This site poses a mixed chemical problem: exposed aromatic rings and a proline sit among acidic and basic side chains and glycine-containing loops. A binder has to cover the nonpolar patches while accommodating the polar groups beside them. The target is an archaeal AsnC/Lrp transcription regulator ligand binding domain-containing protein, and the binder is an antibody Fv.

Target: MVIGVTMVNVAPGKEKDVYLAVKGKKGVREVYHVFGEFDFVVIIETSSLSELNKLVDEIRGIEGVTKTQTVIGAEI

Starting design: VH: EVQLVESGGGLVKPGGSLKLSCAASGFTFSNYHMSWVRQTPEKRLEWVAMIVPDGSTTYYPDSVKGRFTISRDNAKNTLYLQMSSLRSEDTAMYYCARVDGRKGFAYWGQGTLVTVSS VL: DIQMTQSPASQSASLGESVTITCLASQTIHYYLAWYQQKPGKSPQLLIYAASRLADGVPSRFSGSGSGTKFSFKISSLQAEDFVSYYCQQSWDRHWTFGGGTKLEIK

Structure prediction before any mutation:
């Protein structure tokens, strides 16, 4: 199992739509609302690094996502 | 210094049209979502339009959709609001505002008054 | 659309007192709430964003709290310039909505 933490920024007016789209994706464990540089912190768990990278790319492609930054756990 | 200066307000009859302008300076205009917010004589604040930085997407509440059009000219650092089919309930002070992400409306102009009356 | 119910509509207080204003959201807006001050004849000015974060240059006597559907705005040790109007606004849903406002008047 691979753990990732993806920080997400969202365009004004897209907060709810992006939140719901991210929350519904397979491999997303939690979505936290934060304040600071980013809007959301997304906890990701997948079976492989390849699947984690695919999920991060899907999140980046959501309409309204303006920035992502991912930290990958070395092991579970 | 961020400045937003509205113009083009005035008296108009019901069913009429009016175009507002907002001159922006002191920041890179093309980087920001921009918005129009109005304040009624009863002092209620209402968001009425938003436009994305490149102008490709616009948003409106149901109360003005189909009657108001927000646009921008990034070469001139100017935001516009074209209003048509005006009603008495559109009487308000119209503010230009810069959208600063989750900070909301961090910078507002001084407003321009629109009065819709027979 | 998300309805913002702001109370009270008006409030009287004396210099040096504290006041609390509330906003209720018709559905969760998490922490996506701002507070604005409006002086007579002026445009609104941002005081608080993200429910509790002070905007730059805002005095520490202003504070905000809450999340989800219930939010509070407090002014401690009221100054003469604070007797003006205040508005909340949600930024969670793209159809941004404001509370009805609170006018603060000196006793």
């Amino acid at each position: 199992m691979v753990i990732g933490v993806t920080m997400v920024n969202v365009a004004p007016g897209k907060e709810k739509d992006v939140y719901l789209a991210v929350k519904g994706k397979k491999g997303v464990r939690e979505v936290y609302h934060v304040f600071g540089e980013f809007d959301f912190v997304v906890i990701i768990e997948t079976s492989s690094l390849s699947e984690l990278n695919k999920l991060v790319d899907e999140i980046r492609g959501i309409e309204g996502v303006t920035k992502t930054q991912t930290v990958i756990g070395a092991e579970i | 210094e961020v400045q937003l200066v509205e113009s083009g307000g005035g008296l108009v009859k019901p069913g009429g049209s009016l175009k507002l302008s907002c001159a922006a300076s002191g920041f890179t205009f093309s980087n920001y979502h921009m918005s129009w917010v109005r304040q009624t004589p009863e002092k209620r604040l209402e968001w009425v339009a938003m436009i994305v930085p490149d102008g490709s997407t616009t948003y409106y509440p149901d109360s003005v959709k189909g009657r108001f059009t927000i646009s921008r000219d990034n070469a001139k650092n100017t935001l516009y609001l074209q209003m048509s089919s005006l009603r008495s309930e559109d009487t308000a002070m119209y503010y230009c505002a810069r959208v600063d992400g989750r900070k909301g409306f961090a910078y507002w102009g001084q407003g321009t008054l629109v009065t819709v009356s027979s | 659309d998300i309805q913002m119910t702001q109370s009270p509509a008006s409030q009287s207080a004396s210099l040096g007192e504290s006041v609390t204003i509330t906003c209720l959201a018709s559905q969760t807006i998490h922490y996506y709430l701002a507070w604005y001050q409006q002086k007579p004849g002026k445009s609104p000015q941002l005081l608080i964003y993200a429910a509790s974060r002070l905007a730059d240059g805002v005095p520490s006597r202003f504070s905000g709290s809450g999340s989800g559907t219930k939010f509070s705005f407090k002014i401690s040790s009221l100054q003469a310039e604070d007797f003006v109007s205040y508005y909340c606004q949600q930024s969670w849903d793209r159809h941004w909505t404001f509370g009805g406002g609170t006018k603060l008047e000196i006793k």

All structures and binding changes here are computed predictions, not experimental observations. Numbering is sequential along each chain, and binder residues are marked VH or VL.

At the start, VH H33, VH V99 and VL W96 surround target P12, while VH R102 reaches the loop at target G36. VL H30, Y31 and Y32 gather around target H33, and VL W92 lies against the helix carrying target K16.

## Trial 1

VL Y31→W with VL W96→I is expected to hurt badly. The tyrosine lay against target H33 and F35 and hydrogen-bonded to the V34 backbone, while the tryptophan covered target P12 and G13. The variant cannot be placed reliably, and either change could be responsible.

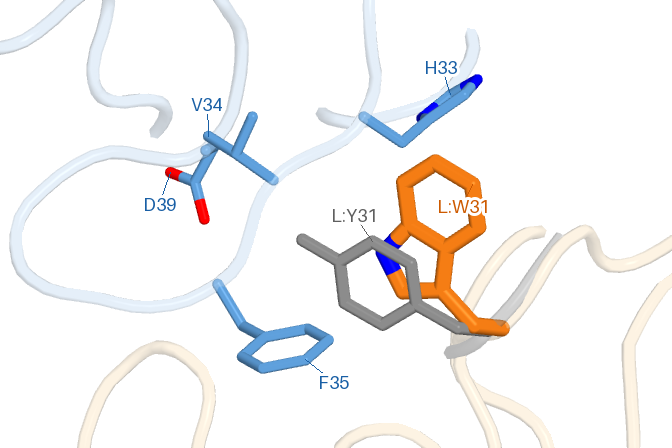
VL Y31→W overlaid on the earlier pose near target H33, V34 and F35, with the old side chain gray, the new one orange and target residues blue. Dashes in these pictures mark polar contacts in a single prediction; only those that persist from model to model count as bonds in the text.

## Trial 2

With VH G101→W and VL W92→Y, predicted affinity decreases sharply. VH G101 only grazed target P12, whereas VL W92 spanned target E15, K16, Y19, H33 and F40. No dependable pose emerges, perhaps through crowding at the former glycine or poorer coverage by the smaller ring.

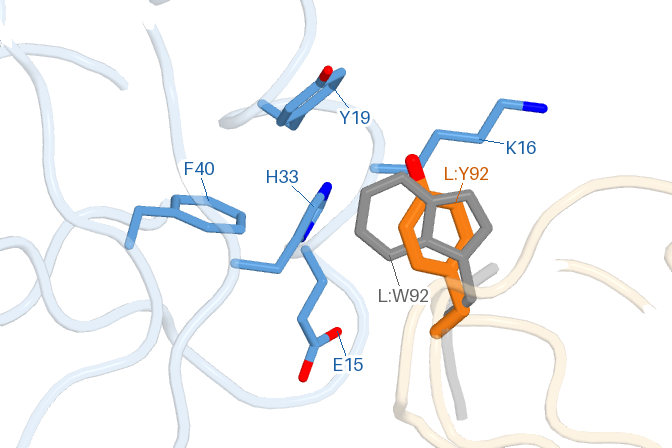
VL W92→Y overlaid on the earlier pose, among target E15, K16, Y19, H33 and F40.

## Trial 3

VH V99→Y with VL A50→P outperforms the start in silico and is carried forward. The tyrosine keeps the contact with target P12, and the proline the one with target F35. An aromatic face may suit P12 better than valine does, but the gain belongs to the pair.

Elsewhere, VH R102 adds hydrogen bonds to target N9 and the E37 backbone, and VL R94 to the target G13 backbone. VL R53 leaves target F35, and VL W92 loses its backbone bond to target K16.

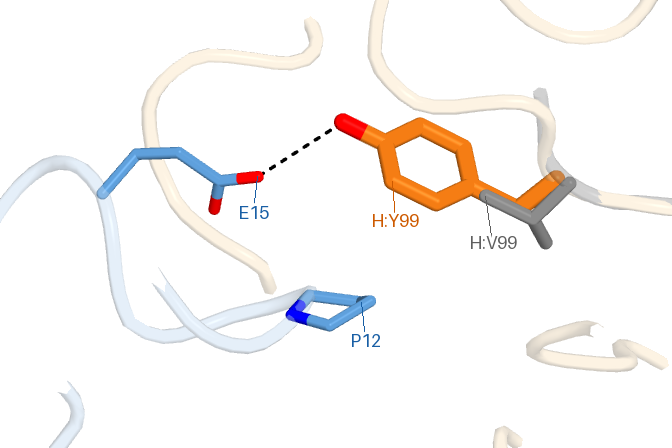
VH V99→Y near target P12 and E15, with the old binder overlaid on the new pose.

## Trial 4

Combining VH R102→L and VL D93→A is predicted to be very harmful. The arginine bonded to target N9 and the G36 and E37 backbone and formed a salt bridge with D39, none of which a leucine side chain can do. VL D93 only brushed target K16. The new pose is uncertain.

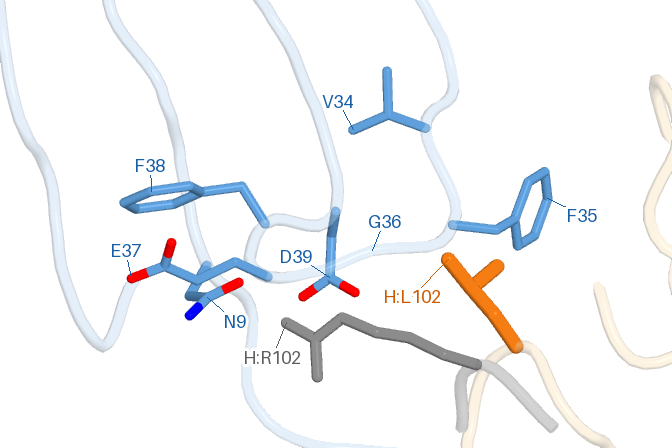
VH R102→L overlaid on the earlier pose, beside target N9 and V34 through D39.

## Trial 5

VH R102→N alone underperforms heavily in silico, with no trustworthy pose. Asparagine is polar but much shorter, so it probably cannot reach the target backbone around G36.

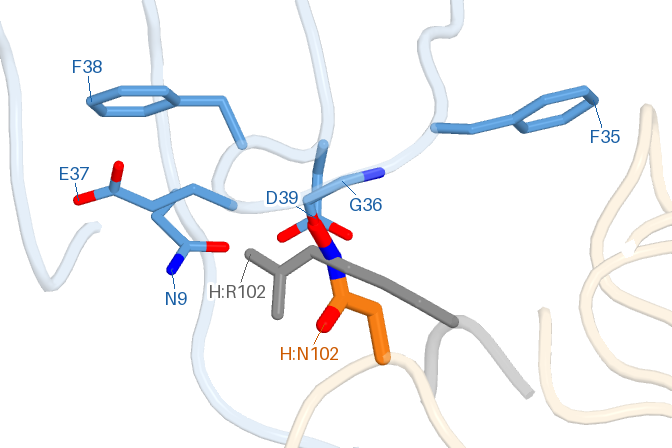
VH R102→N beside target N9 and F35 through D39.

## Trial 6

Predicted affinity increases with VH R102→Q and VL S91→R, and both join the best design so far. Glutamine gives up the bond to target N9 and the salt bridge, but hydrogen-bonds to target D39 and the backbone of V34, G36 and F38. This suggests that reach and hydrogen bonding matter more here than charge. VL R91 lightly meets target E15 and F35, where serine had no lasting contact. Neither change can take sole credit.

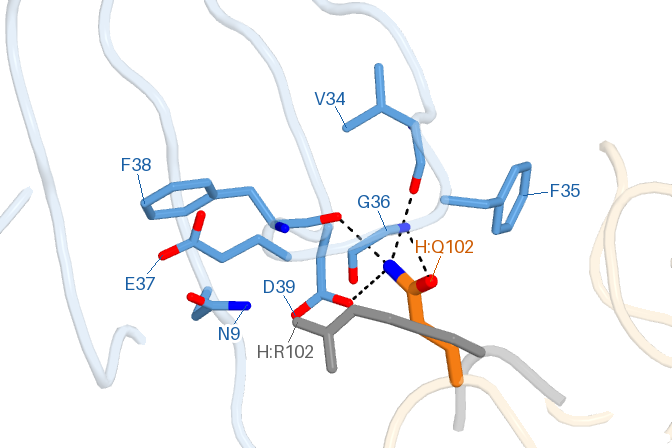
VH R102→Q beside target N9 and V34 through D39.

## Trial 7

VL I29→V is predicted to be harmless but brings no clear gain, so isoleucine stays. Neither side chain makes a sustained contact with the target.

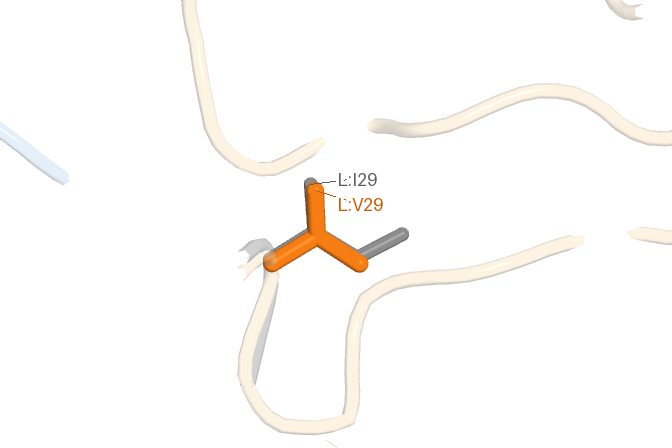
VL I29→V, with no target residue close enough to draw.

## Trial 8

On its own, VL H30→S is expected to hurt greatly. The histidine rested against target Y19 and H33 and hydrogen-bonded to the latter. Serine likely lacks the ring surface and reach to do both, and the pose becomes unreliable.

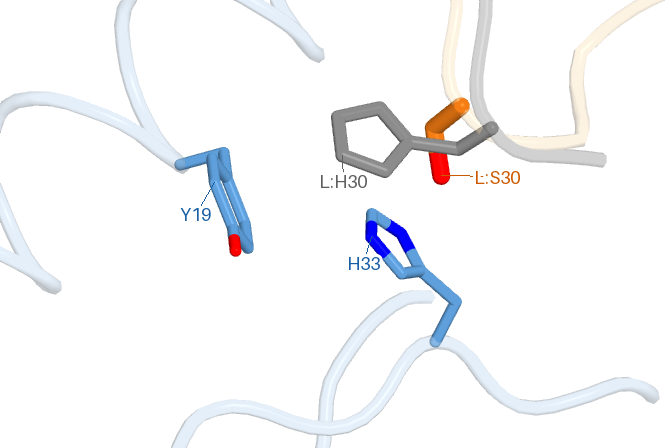
VL H30→S near target Y19 and H33.

## Trial 9

VL Y31→G with VL Y32→N brings a steep decrease in predicted affinity. Both tyrosines lay against target H33 and F35, and VL Y32 also hydrogen-bonded to that histidine. Removing both rings plausibly strips the cover from this aromatic patch, though no clear pose is available to show it.

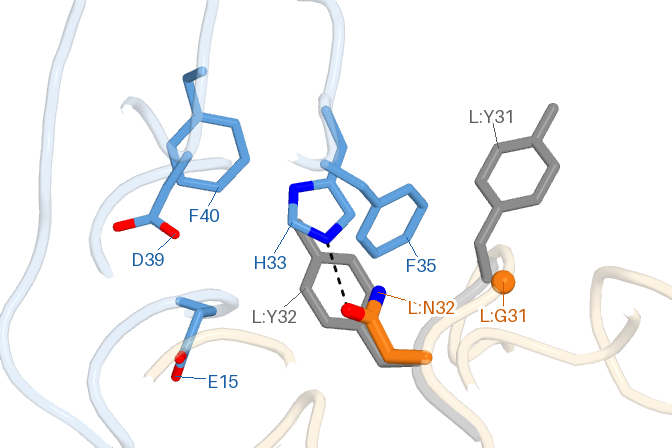
VL Y31→G and Y32→N near target E15, H33, F35, D39 and F40.

## Trial 10

VH M50→F is expected to help, and it enters the best design so far. Methionine had no stable target contact, whereas phenylalanine joins VH H33 and Y99 against target P12. Proline sits favorably on aromatic faces, which probably explains this single-change gain. It comes even though VH Q102 loses its bonds to the target V34 and F38 backbone.

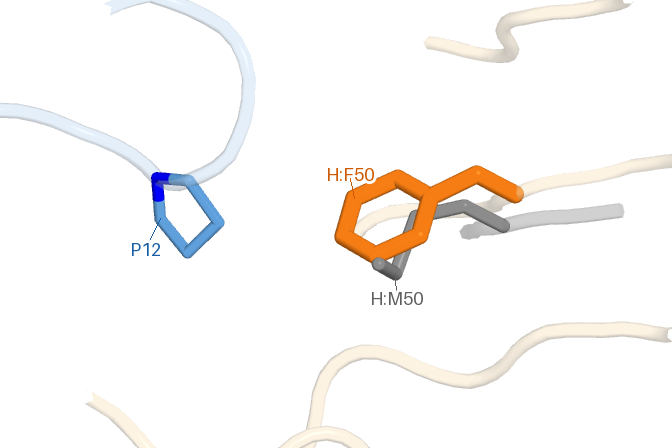
VH M50→F beside target P12.

## Trial 11

The pairing of VL A51→Y and VL W92→V is predicted to be severely harmful, and its placement is unresolved. The alanine touched target F35, where tyrosine may be too bulky. Valine is unlikely to span target E15, K16, Y19, H33 and F40 as tryptophan did.

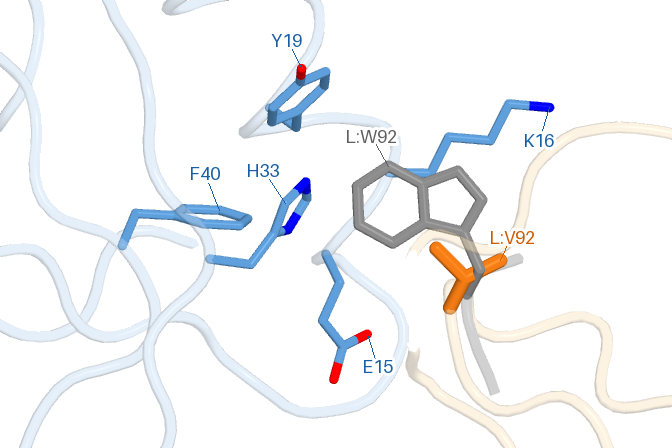
VL W92→V overlaid on the earlier pose, among target E15, K16, Y19, H33 and F40.

## Trial 12

VH T57→V with VL P50→A leaves predicted affinity essentially unchanged, and neither is kept. VH position 57 stays out of contact, and alanine meets target F35 as proline did. VH Q102 regains its bonds to the target V34 and F38 backbone, and VL R91 forms a salt bridge with target E15. Meanwhile, nonpolar contacts slip between VH Q102 and target G36, VL Y31 and target H33, and VL Y32 and target F35. The result hints that VH Y99 contributed more than VL P50 in trial 3.

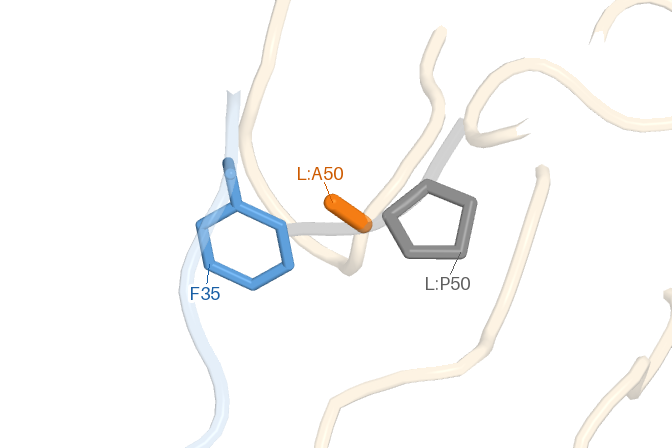
VL P50→A beside target F35.

## Trial 13

Together, VH Q102→S and VL Y32→W underperform by a wide margin in silico. Serine may fall short of the target G36 backbone that glutamine bonded to. Tryptophan stays aromatic against target H33 and F35 in principle, but is larger and lacks the tyrosine hydroxyl. With the pose in doubt, these remain guesses.

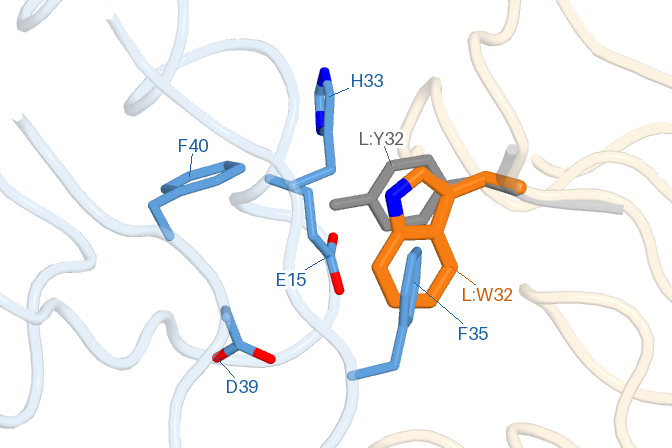
VL Y32→W overlaid on the earlier pose, near target E15, H33, F35, D39 and F40.

## Trial 14

Predicted affinity decreases drastically with VL P50→E and VL R53→K. Both original residues touched target F35, and the variant has no well-defined pose. A carboxylate may be poorly suited to this nonpolar ring, and lysine lacks arginine's flat guanidinium group.

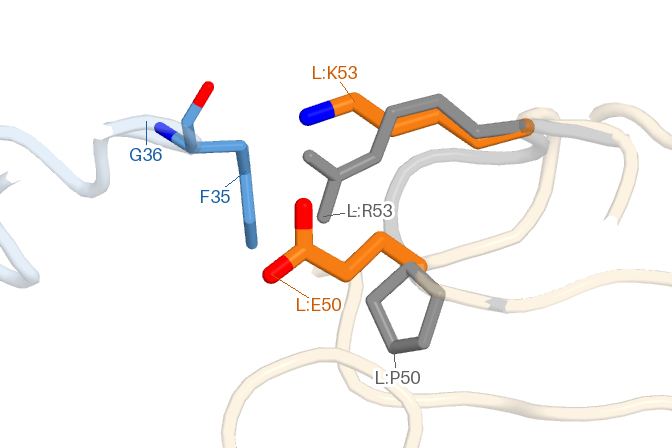
VL P50→E and R53→K overlaid on the earlier pose, near target F35 and G36.

## Trial 15

VH Q102→V by itself is expected to hurt considerably. Glutamine lay along target F35 and G36 and bonded to the G36 backbone, while valine holds no consistent target contact. This fits the inference that the position needs both length and a polar tip.

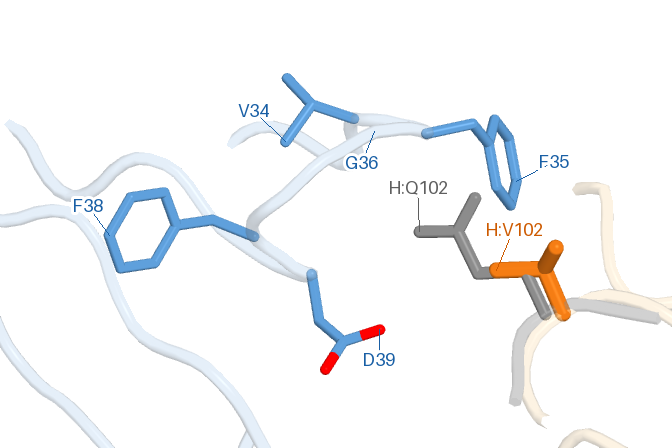
VH Q102→V near target V34, F35, G36, F38 and D39.

## Trial 16

VL Y31→Q with VL R91→H is predicted to be highly harmful, and the model cannot settle on a pose. Glutamine removes a ring from target H33 and F35, while histidine shortens a side chain that just reached target E15. Every replacement of VL Y31 has fared poorly, though always alongside another change.

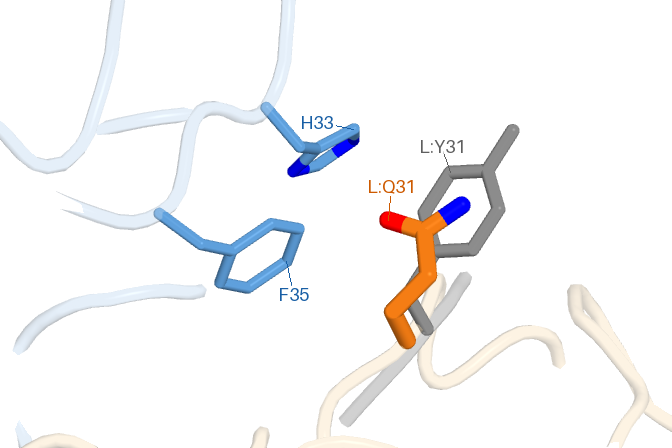
VL Y31→Q overlaid on the earlier pose, near target H33 and F35.

## The final design

The best design overall comes from trial 10 and carries VH M50→F, V99→Y and R102→Q with VL A50→P and S91→R. It far outperforms the start in silico, and its interface is predicted with confidence.

Final design: VH: EVQLVESGGGLVKPGGSLKLSCAASGFTFSNYHMSWVRQTPEKRLEWVAFIVPDGSTTYYPDSVKGRFTISRDNAKNTLYLQMSSLRSEDTAMYYCARYDGQKGFAYWGQGTLVTVSS VL: DIQMTQSPASQSASLGESVTITCLASQTIHYYLAWYQQKPGKSPQLLIYPASRLADGVPSRFSGSGSGTKFSFKISSLQAEDFVSYYCQQRWDRHWTFGGGTKLEIK

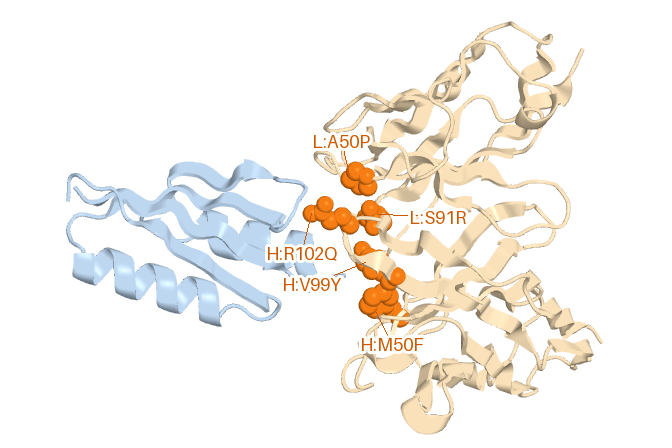
The whole final complex, with the target pale blue, the binder pale orange and side chains that differ from the start as orange spheres.

## What this target wants

The predictions favor aromatic rings around target P12, supplied by VH H33, F50 and Y99. They also favor VL H30, Y31 and Y32 around target Y19, H33 and F35, small nonpolar residues at VL 50 and 51, and a broad tryptophan at VL 92. The loop at target G36 appears to need a long hydrogen-bonding side chain at VH 102, such as glutamine or arginine.

At the modelled rim, VL Q27 and D93 engage target K16, VL R94 pairs with target D17, and VL W96 covers target G13. The predictions argue against short or purely nonpolar residues at VH 102 and against losing the ring at VL 30. On the weaker evidence of paired changes, they also discourage replacing VL Y31, Y32 or W92, or putting an acid beside target F35.